# Minibinder mutations against a MIP18 family-like protein

The target was a MIP18 family-like domain-containing protein from the Patescibacteria group.

Target sequence: MSPKKKSLEDQIRTKLKLVLDPELGVSILDLGLIYEIVTDKEGVCLITMTLTTIGCPLFAQIQKEVEDRVMEIPAINEVKIELTFDPPWTIDKMTEEAKIQLGLD

Starting binder: SVEERFLAMLREMYELAKRPDPEKNREEIERRTNEGFRFLRENRERLPERVYRRFRFLVILFANPEDRDFFIRFFEKLQ

Here is the predicted structure of the unmutated complex.
Amino acid sequence: MSPKKKSLEDQIRTKLKLVLDPELGVSILDLGLIYEIVTDKEGVCLITMTLTTIGCPLFAQIQKEVEDRVMEIPAINEVKIELTFDPPWTIDKMTEEAKIQLGLD
Amino acid sequence: SVEERFLAMLREMYELAKRPDPEKNREEIERRTNEGFRFLRENRERLPERVYRRFRFLVILFANPEDRDFFIRFFEKLQ
């Protein structure tokens, strides 16, 4: 029985779901930190992402975990991460589940 | 207690957030944001993890101009 084929972007998002913000304990995907995912035919993945505040000291830690998790995908040969604050992150980027996890409902 | 001390810090953030003309208060907002994060980091083991995460997120909302109205309304519900 063959599993359904996931798009490469879906596979990447599945890996990103496993990357937690170490201070909030919520997935960076559910926080709405991922703005764009682009892949090319050479297996290079560019992830454009943000942080909940400017100057988060844990970005290097998050960056390393993103790189490690996405590199687990056989089709991916390189991960590049671009940090942006334009547009700025807001609470409206979060999934409803993430808001409930933080007691914001 | 640690929780009571942090709630007092949140009240100060709330009063600052309600002031008109947030650009004139930018440096004070940043200073109190950093103080809030530092206090929570230094006292993390004295707070239940869920309380720590919730408090930390409230400081994030205070720090972000687009979320400050949400912070104000949420803090008023706690009163």

All structures and binding outcomes here were computed from models of the complex, not measured.

## Helices 4 and 2

Step 1 made Asp67Asn in binder helix 4, and computed binding went down. Asp67 had rested against target Thr90 and Ile91 and hydrogen-bonded to the Ile91 backbone. The neutral amide kept that bond but lost the Ile91 packing, and binder Asn64 lost its hydrogen bond to the target Thr52 backbone. These small changes may not explain the drop.

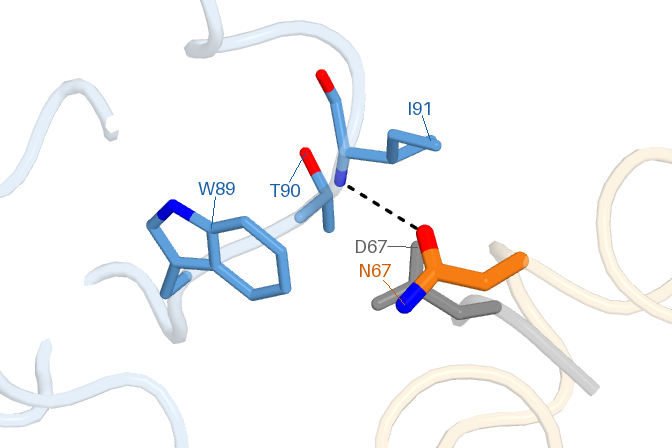
Asp67Asn, with the old side chain in gray, the new one in orange, and target Trp89, Thr90 and Ile91 in blue. Throughout, dashed lines are the polar contacts of just the one model drawn; only those that persist from model to model count as bonds in the text.

Step 2 tried Asp67His, which was predicted to diminish binding sharply. The binder could no longer be placed reliably, so the new contacts were unknown. A ring may fit poorly where the short aspartate approached the target backbone.

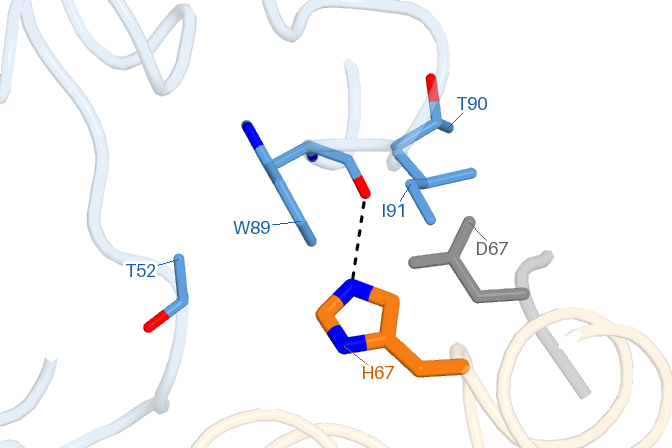
Asp67His with target Thr52, Trp89, Thr90 and Ile91.

In step 3, Phe37Arg in helix 2 made the design far less likely to bind, by the model. Phe37 had only grazed target Thr53, too little contact to explain why the variant had no dependable pose. Replacing an aromatic ring with a charge may have disturbed the binder's own packing.

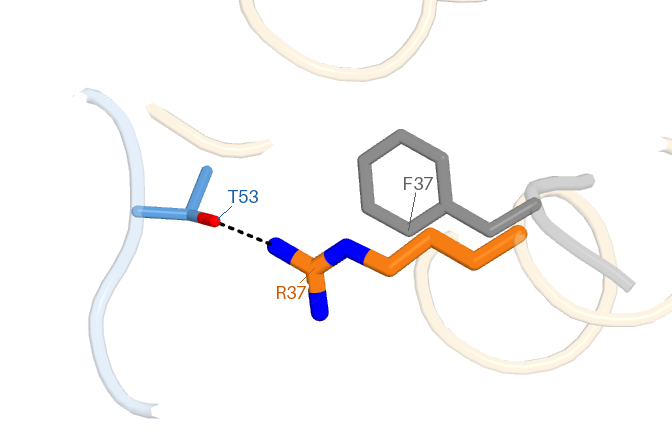
Phe37Arg beside target Thr53.

## Helices 3 and 4 around target Leu24, Trp89 and Ile91

Step 4 introduced Phe57Met in helix 3 and was predicted to boost binding greatly. Phe57 had sat among target Leu24, Trp89, Ile91, Met94, Leu102 and Leu104. Methionine kept all of these but Ile91, while binder Leu61 gained contact with target Trp89. Its flexible chain probably fitted this hydrophobic patch better than a rigid ring. The variant replaced the starting design as the reference, the design on which further mutations were made and judged.

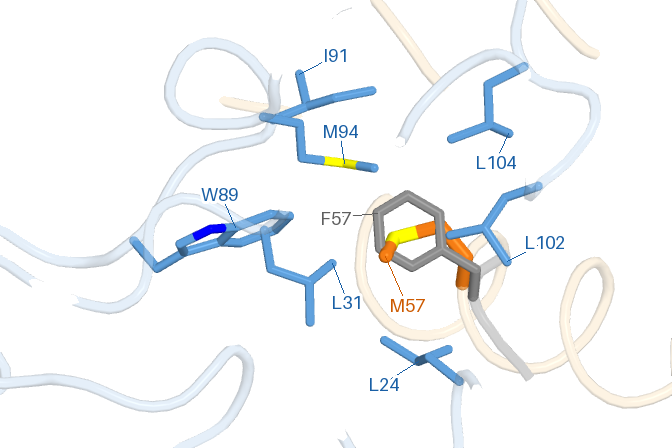
Phe57Met among target Leu24, Leu31, Trp89, Ile91, Met94, Leu102 and Leu104.

With Asp67Phe in step 5, computed binding went down steeply, and no reliable complex emerged. A phenyl ring cannot replace aspartate's hydrogen bond to the target Ile91 backbone. Together with histidine, it suggested that this site had little room for rings.

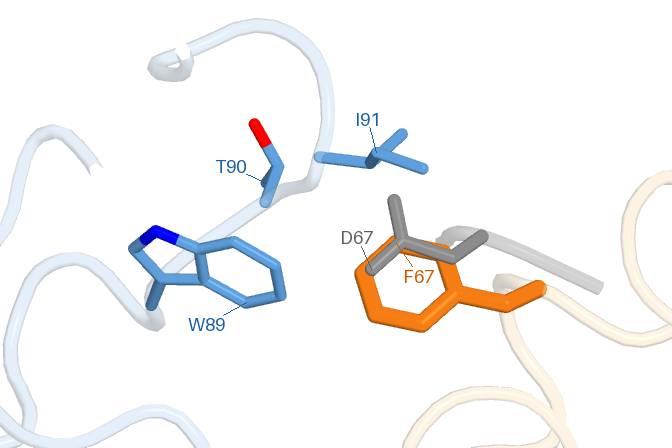
Asp67Phe with target Trp89, Thr90 and Ile91.

Step 6, Ile60Met+Leu61Ala in helix 3, was expected to reduce affinity greatly. Met60 kept isoleucine's contacts with target Thr52 and Thr53 but lost Leu24 and Trp89. Leu61 had packed against target Trp89 and Ile91, whereas alanine only brushed Ile91. Binder Met57 also traded target Trp89 for Ile91. New hydrogen bonds from binder Arg53 and Asn64 to the target backbone did not compensate. Lost packing around Trp89 was a plausible cause, though neither mutation was tested alone.

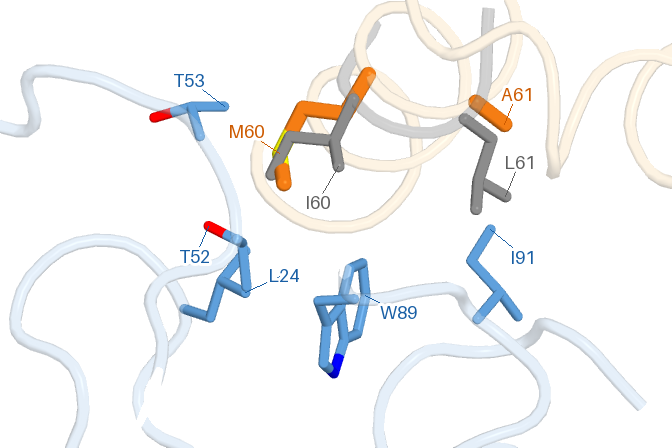
Ile60Met+Leu61Ala with target Leu24, Thr52, Thr53, Trp89 and Ile91.

Arg53Val, in the same helix, was step 7 and was predicted to be damaging. Valine still touched target Leu24, as arginine had, but binder Met57 lost target Leu102 and binder Leu61 lost target Trp89. The short, branched side chain may have altered how the helix sat on the patch.

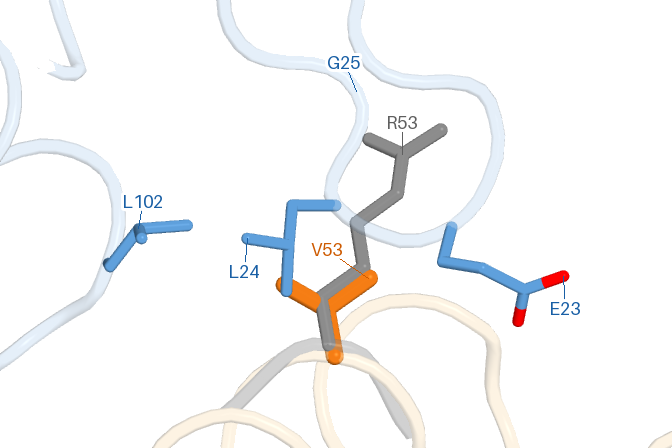
Arg53Val with target Glu23, Leu24, Gly25 and Leu102.

Step 8 combined Phe70Tyr+Phe74Leu in helix 4 and left the design much less likely to bind, by the model. In the reference, Phe70 lay against target Ile91 and Phe74 against target Leu104. The variant's placement was too uncertain to read contacts from. The added hydroxyl, the smaller leucine or both may have upset this nonpolar packing.

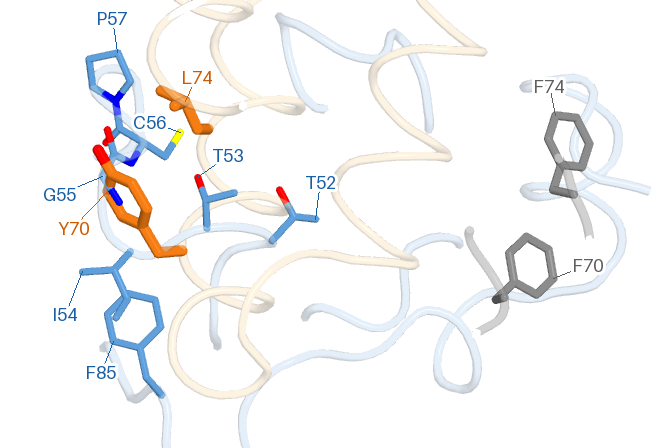
Phe70Tyr+Phe74Leu laid onto the reference pose, with target Thr52, Thr53, Ile54, Gly55, Cys56, Pro57 and Phe85.

## Helix 3 along the target's Glu23–Leu24 loop

Step 9 made Arg53His+Arg56Phe, which was expected to enhance affinity. Arg53 had touched only target Leu24, whereas histidine lay along Glu23, Leu24 and Gly25 and hydrogen-bonded to the Glu23 backbone. Phe56 gave up arginine's salt bridge to target Glu23 but still packed against Glu23 and Leu24. Binder Arg41 formed a new salt bridge to that glutamate, and binder Tyr52 gained packing on it. Meanwhile, binder Met57 lost target Leu104 and binder Ile60 lost target Thr53.

The rings may have covered the loop more closely while helix 2 supplied the charge pairing, but neither mutation could be credited alone. Both joined Met57 in the reference.

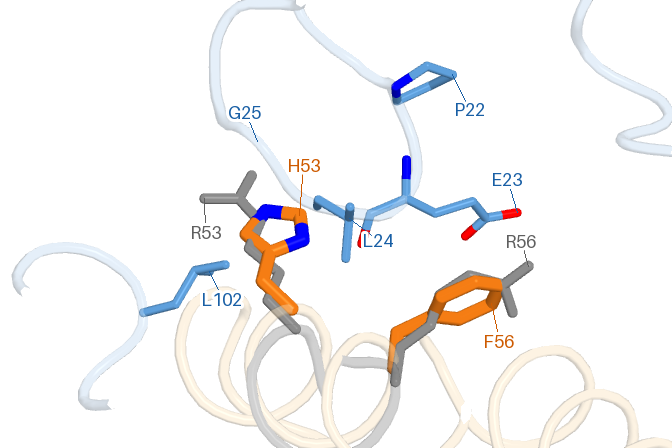
Arg53His+Arg56Phe with target Pro22, Glu23, Leu24, Gly25 and Leu102.

In step 10, Met57Phe+Ile60His was predicted to be severely damaging. Met57 had contacted target Leu24, Trp89, Met94 and Leu102, and Ile60 had contacted target Leu24 and Thr52. No trustworthy pose remained. The pair restored the less favored ring at 57 and put a polar ring at a nonpolar contact, and either could have contributed.

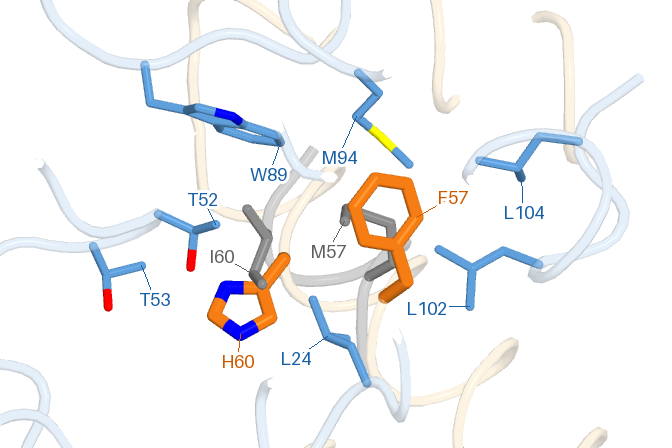
Met57Phe+Ile60His with target Leu24, Thr52, Thr53, Trp89, Met94, Leu102 and Leu104.

## The hydrophobic patch and its surroundings

Step 11, Asp67Asn+Arg73Lys in helix 4, left computed binding about level, and the reference stayed. Asn67 again kept the hydrogen bond to target Ile91 while losing the packing there. Neither residue at binder position 73 made lasting target contact. Binder Ile60 picked up target Thr53, and binder Phe70 reached target Leu104.

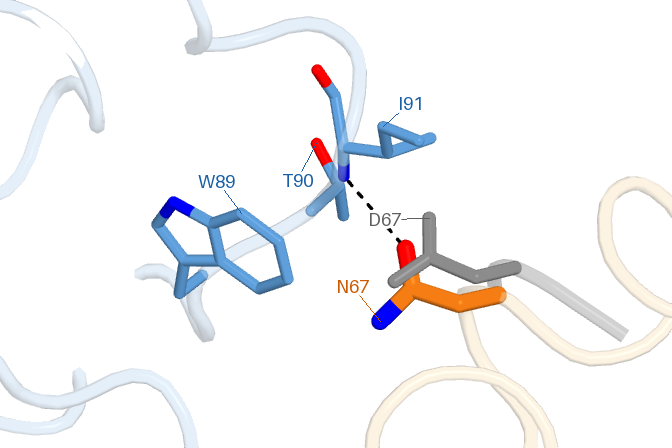
Asp67Asn with target Trp89, Thr90 and Ile91.

Met57Ala, in step 12, was predicted to diminish binding greatly. Alanine held none of methionine's contacts with target Leu24, Trp89, Met94 and Leu102. The binder shifted, and its Leu61 came away from target Trp89. A methyl group was probably too short to anchor helix 3 in the patch.

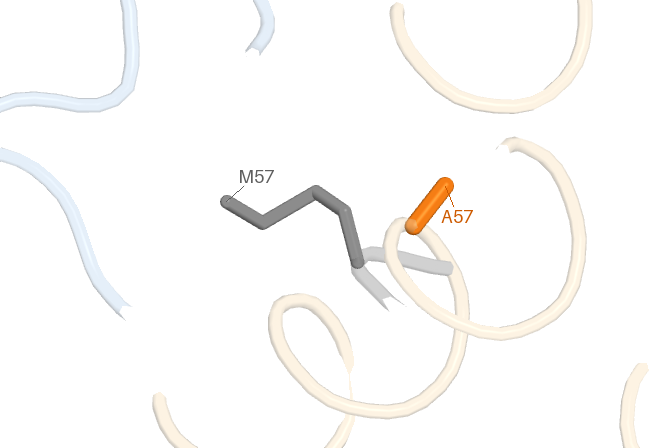
Met57Ala, with the old binder laid onto the new pose and no target residue near enough to draw.

Step 13 paired Asp67Asn+Asp69Ala, which was predicted to be tolerated, with no clear gain, and was not kept. Asn67 retained target Thr90 and the backbone bond to Ile91, again without packing on Ile91. Binder Ile60 regained target Thr53. Position 69 in helix 4 had no stable target contact before or after.

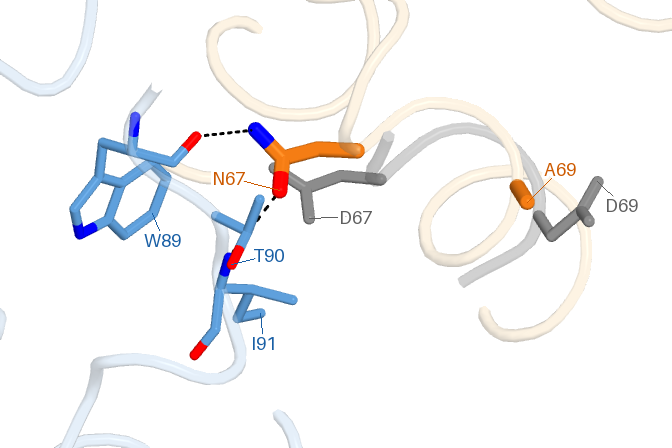
Asp67Asn+Asp69Ala with target Trp89, Thr90 and Ile91.

For step 14, Pro48Glu+Asp67Asn, expected affinity was essentially unchanged, so the reference stood. Binder loop position 48 stayed off the interface, and Asn67 behaved as before. Binder Ile60 and Glu66 gained contacts with target Thr53 and Pro88, respectively, while binder Asn64 lost its bond to target Thr52. The same losses had accompanied a drop in step 1, so the cost of Asn67 seemed to depend on the surrounding sequence.

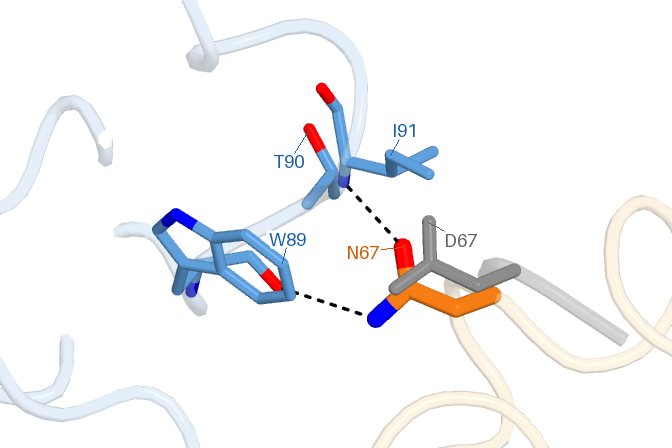
Asp67Asn beside target Trp89, Thr90 and Ile91.

Step 15 made Met57Ala+Asn64Ser, and computed binding went far down. Ala57 again lost hold of the hydrophobic patch, and Ser64, in a binder loop, lacked asparagine's hydrogen bond to the target Thr52 backbone. Met57Ala alone had already caused a large drop, so the serine's share was unclear.

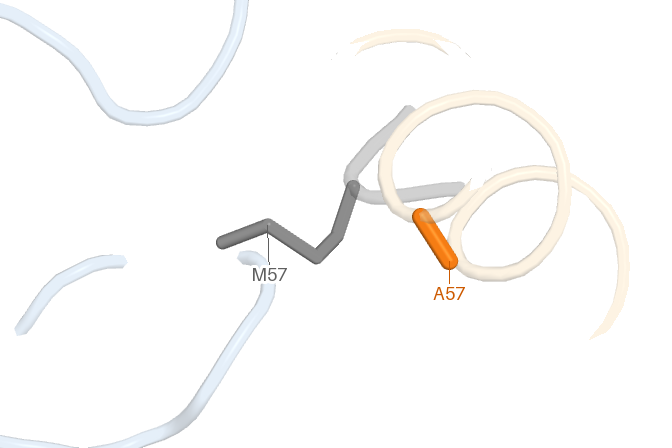
Met57Ala, shown with the old binder placed on the new pose and no target residue within drawing range.

Step 16 tested Pro48Glu alone, which was predicted to be neutral and was not carried forward. Neither proline nor glutamate engaged the target steadily, consistent with a loop position outside the binding surface.

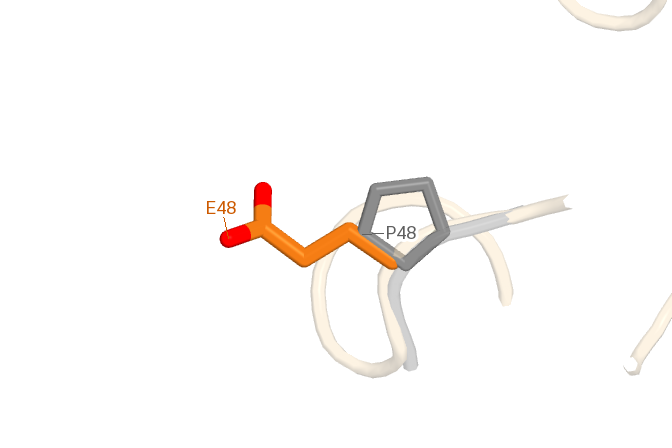
Pro48Glu, with no target residue close enough to draw.

## The whole interface

The best design came from step 9 and carried Arg53His+Arg56Phe+Phe57Met. It was far more likely to bind than the start, by the model, and its interface was predicted with confidence.

Final binder: SVEERFLAMLREMYELAKRPDPEKNREEIERRTNEGFRFLRENRERLPERVYHRFFMLVILFANPEDRDFFIRFFEKLQ

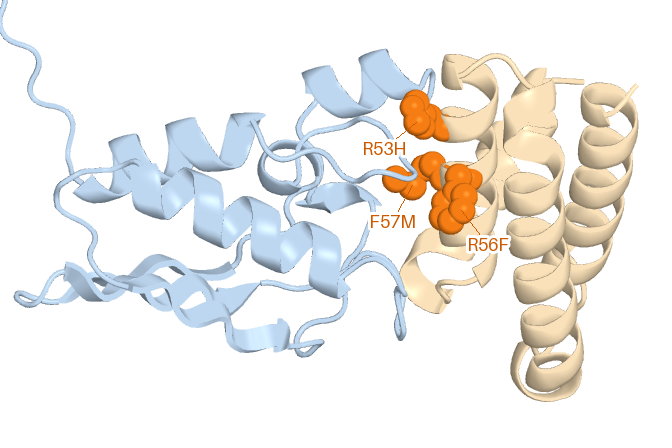
The final complex, with the target in pale blue, the binder in pale orange and the side chains that differ from the start as orange spheres.

At the target's patch of Leu24, Trp89, Met94 and Leu102, the predictions favored a long, flexible, nonpolar side chain: methionine at binder position 57 did far better than phenylalanine or alanine. Binder Ile60, Leu61, Phe70 and Phe74 extended the packing to target Thr52, Ile91 and Leu104. Changing them fared badly, although they were only mutated in paired steps.

Along the target's Glu23–Gly25 loop, the predictions favored binder His53 and Phe56 together, with binder Arg41 and Arg44 pairing with the glutamate's charge and Tyr52 hydrogen-bonding to it. Short polar residues met the target backbone: binder Asn64 at target Thr52, and binder Asp67 at target Ile91. Asparagine at 67 was at best tolerated.

The binder changes to avoid, by these predictions, were rings at 67, alanine at 57, valine at 53, arginine at 37, and combinations that thinned the hydrophobic face or made it more polar.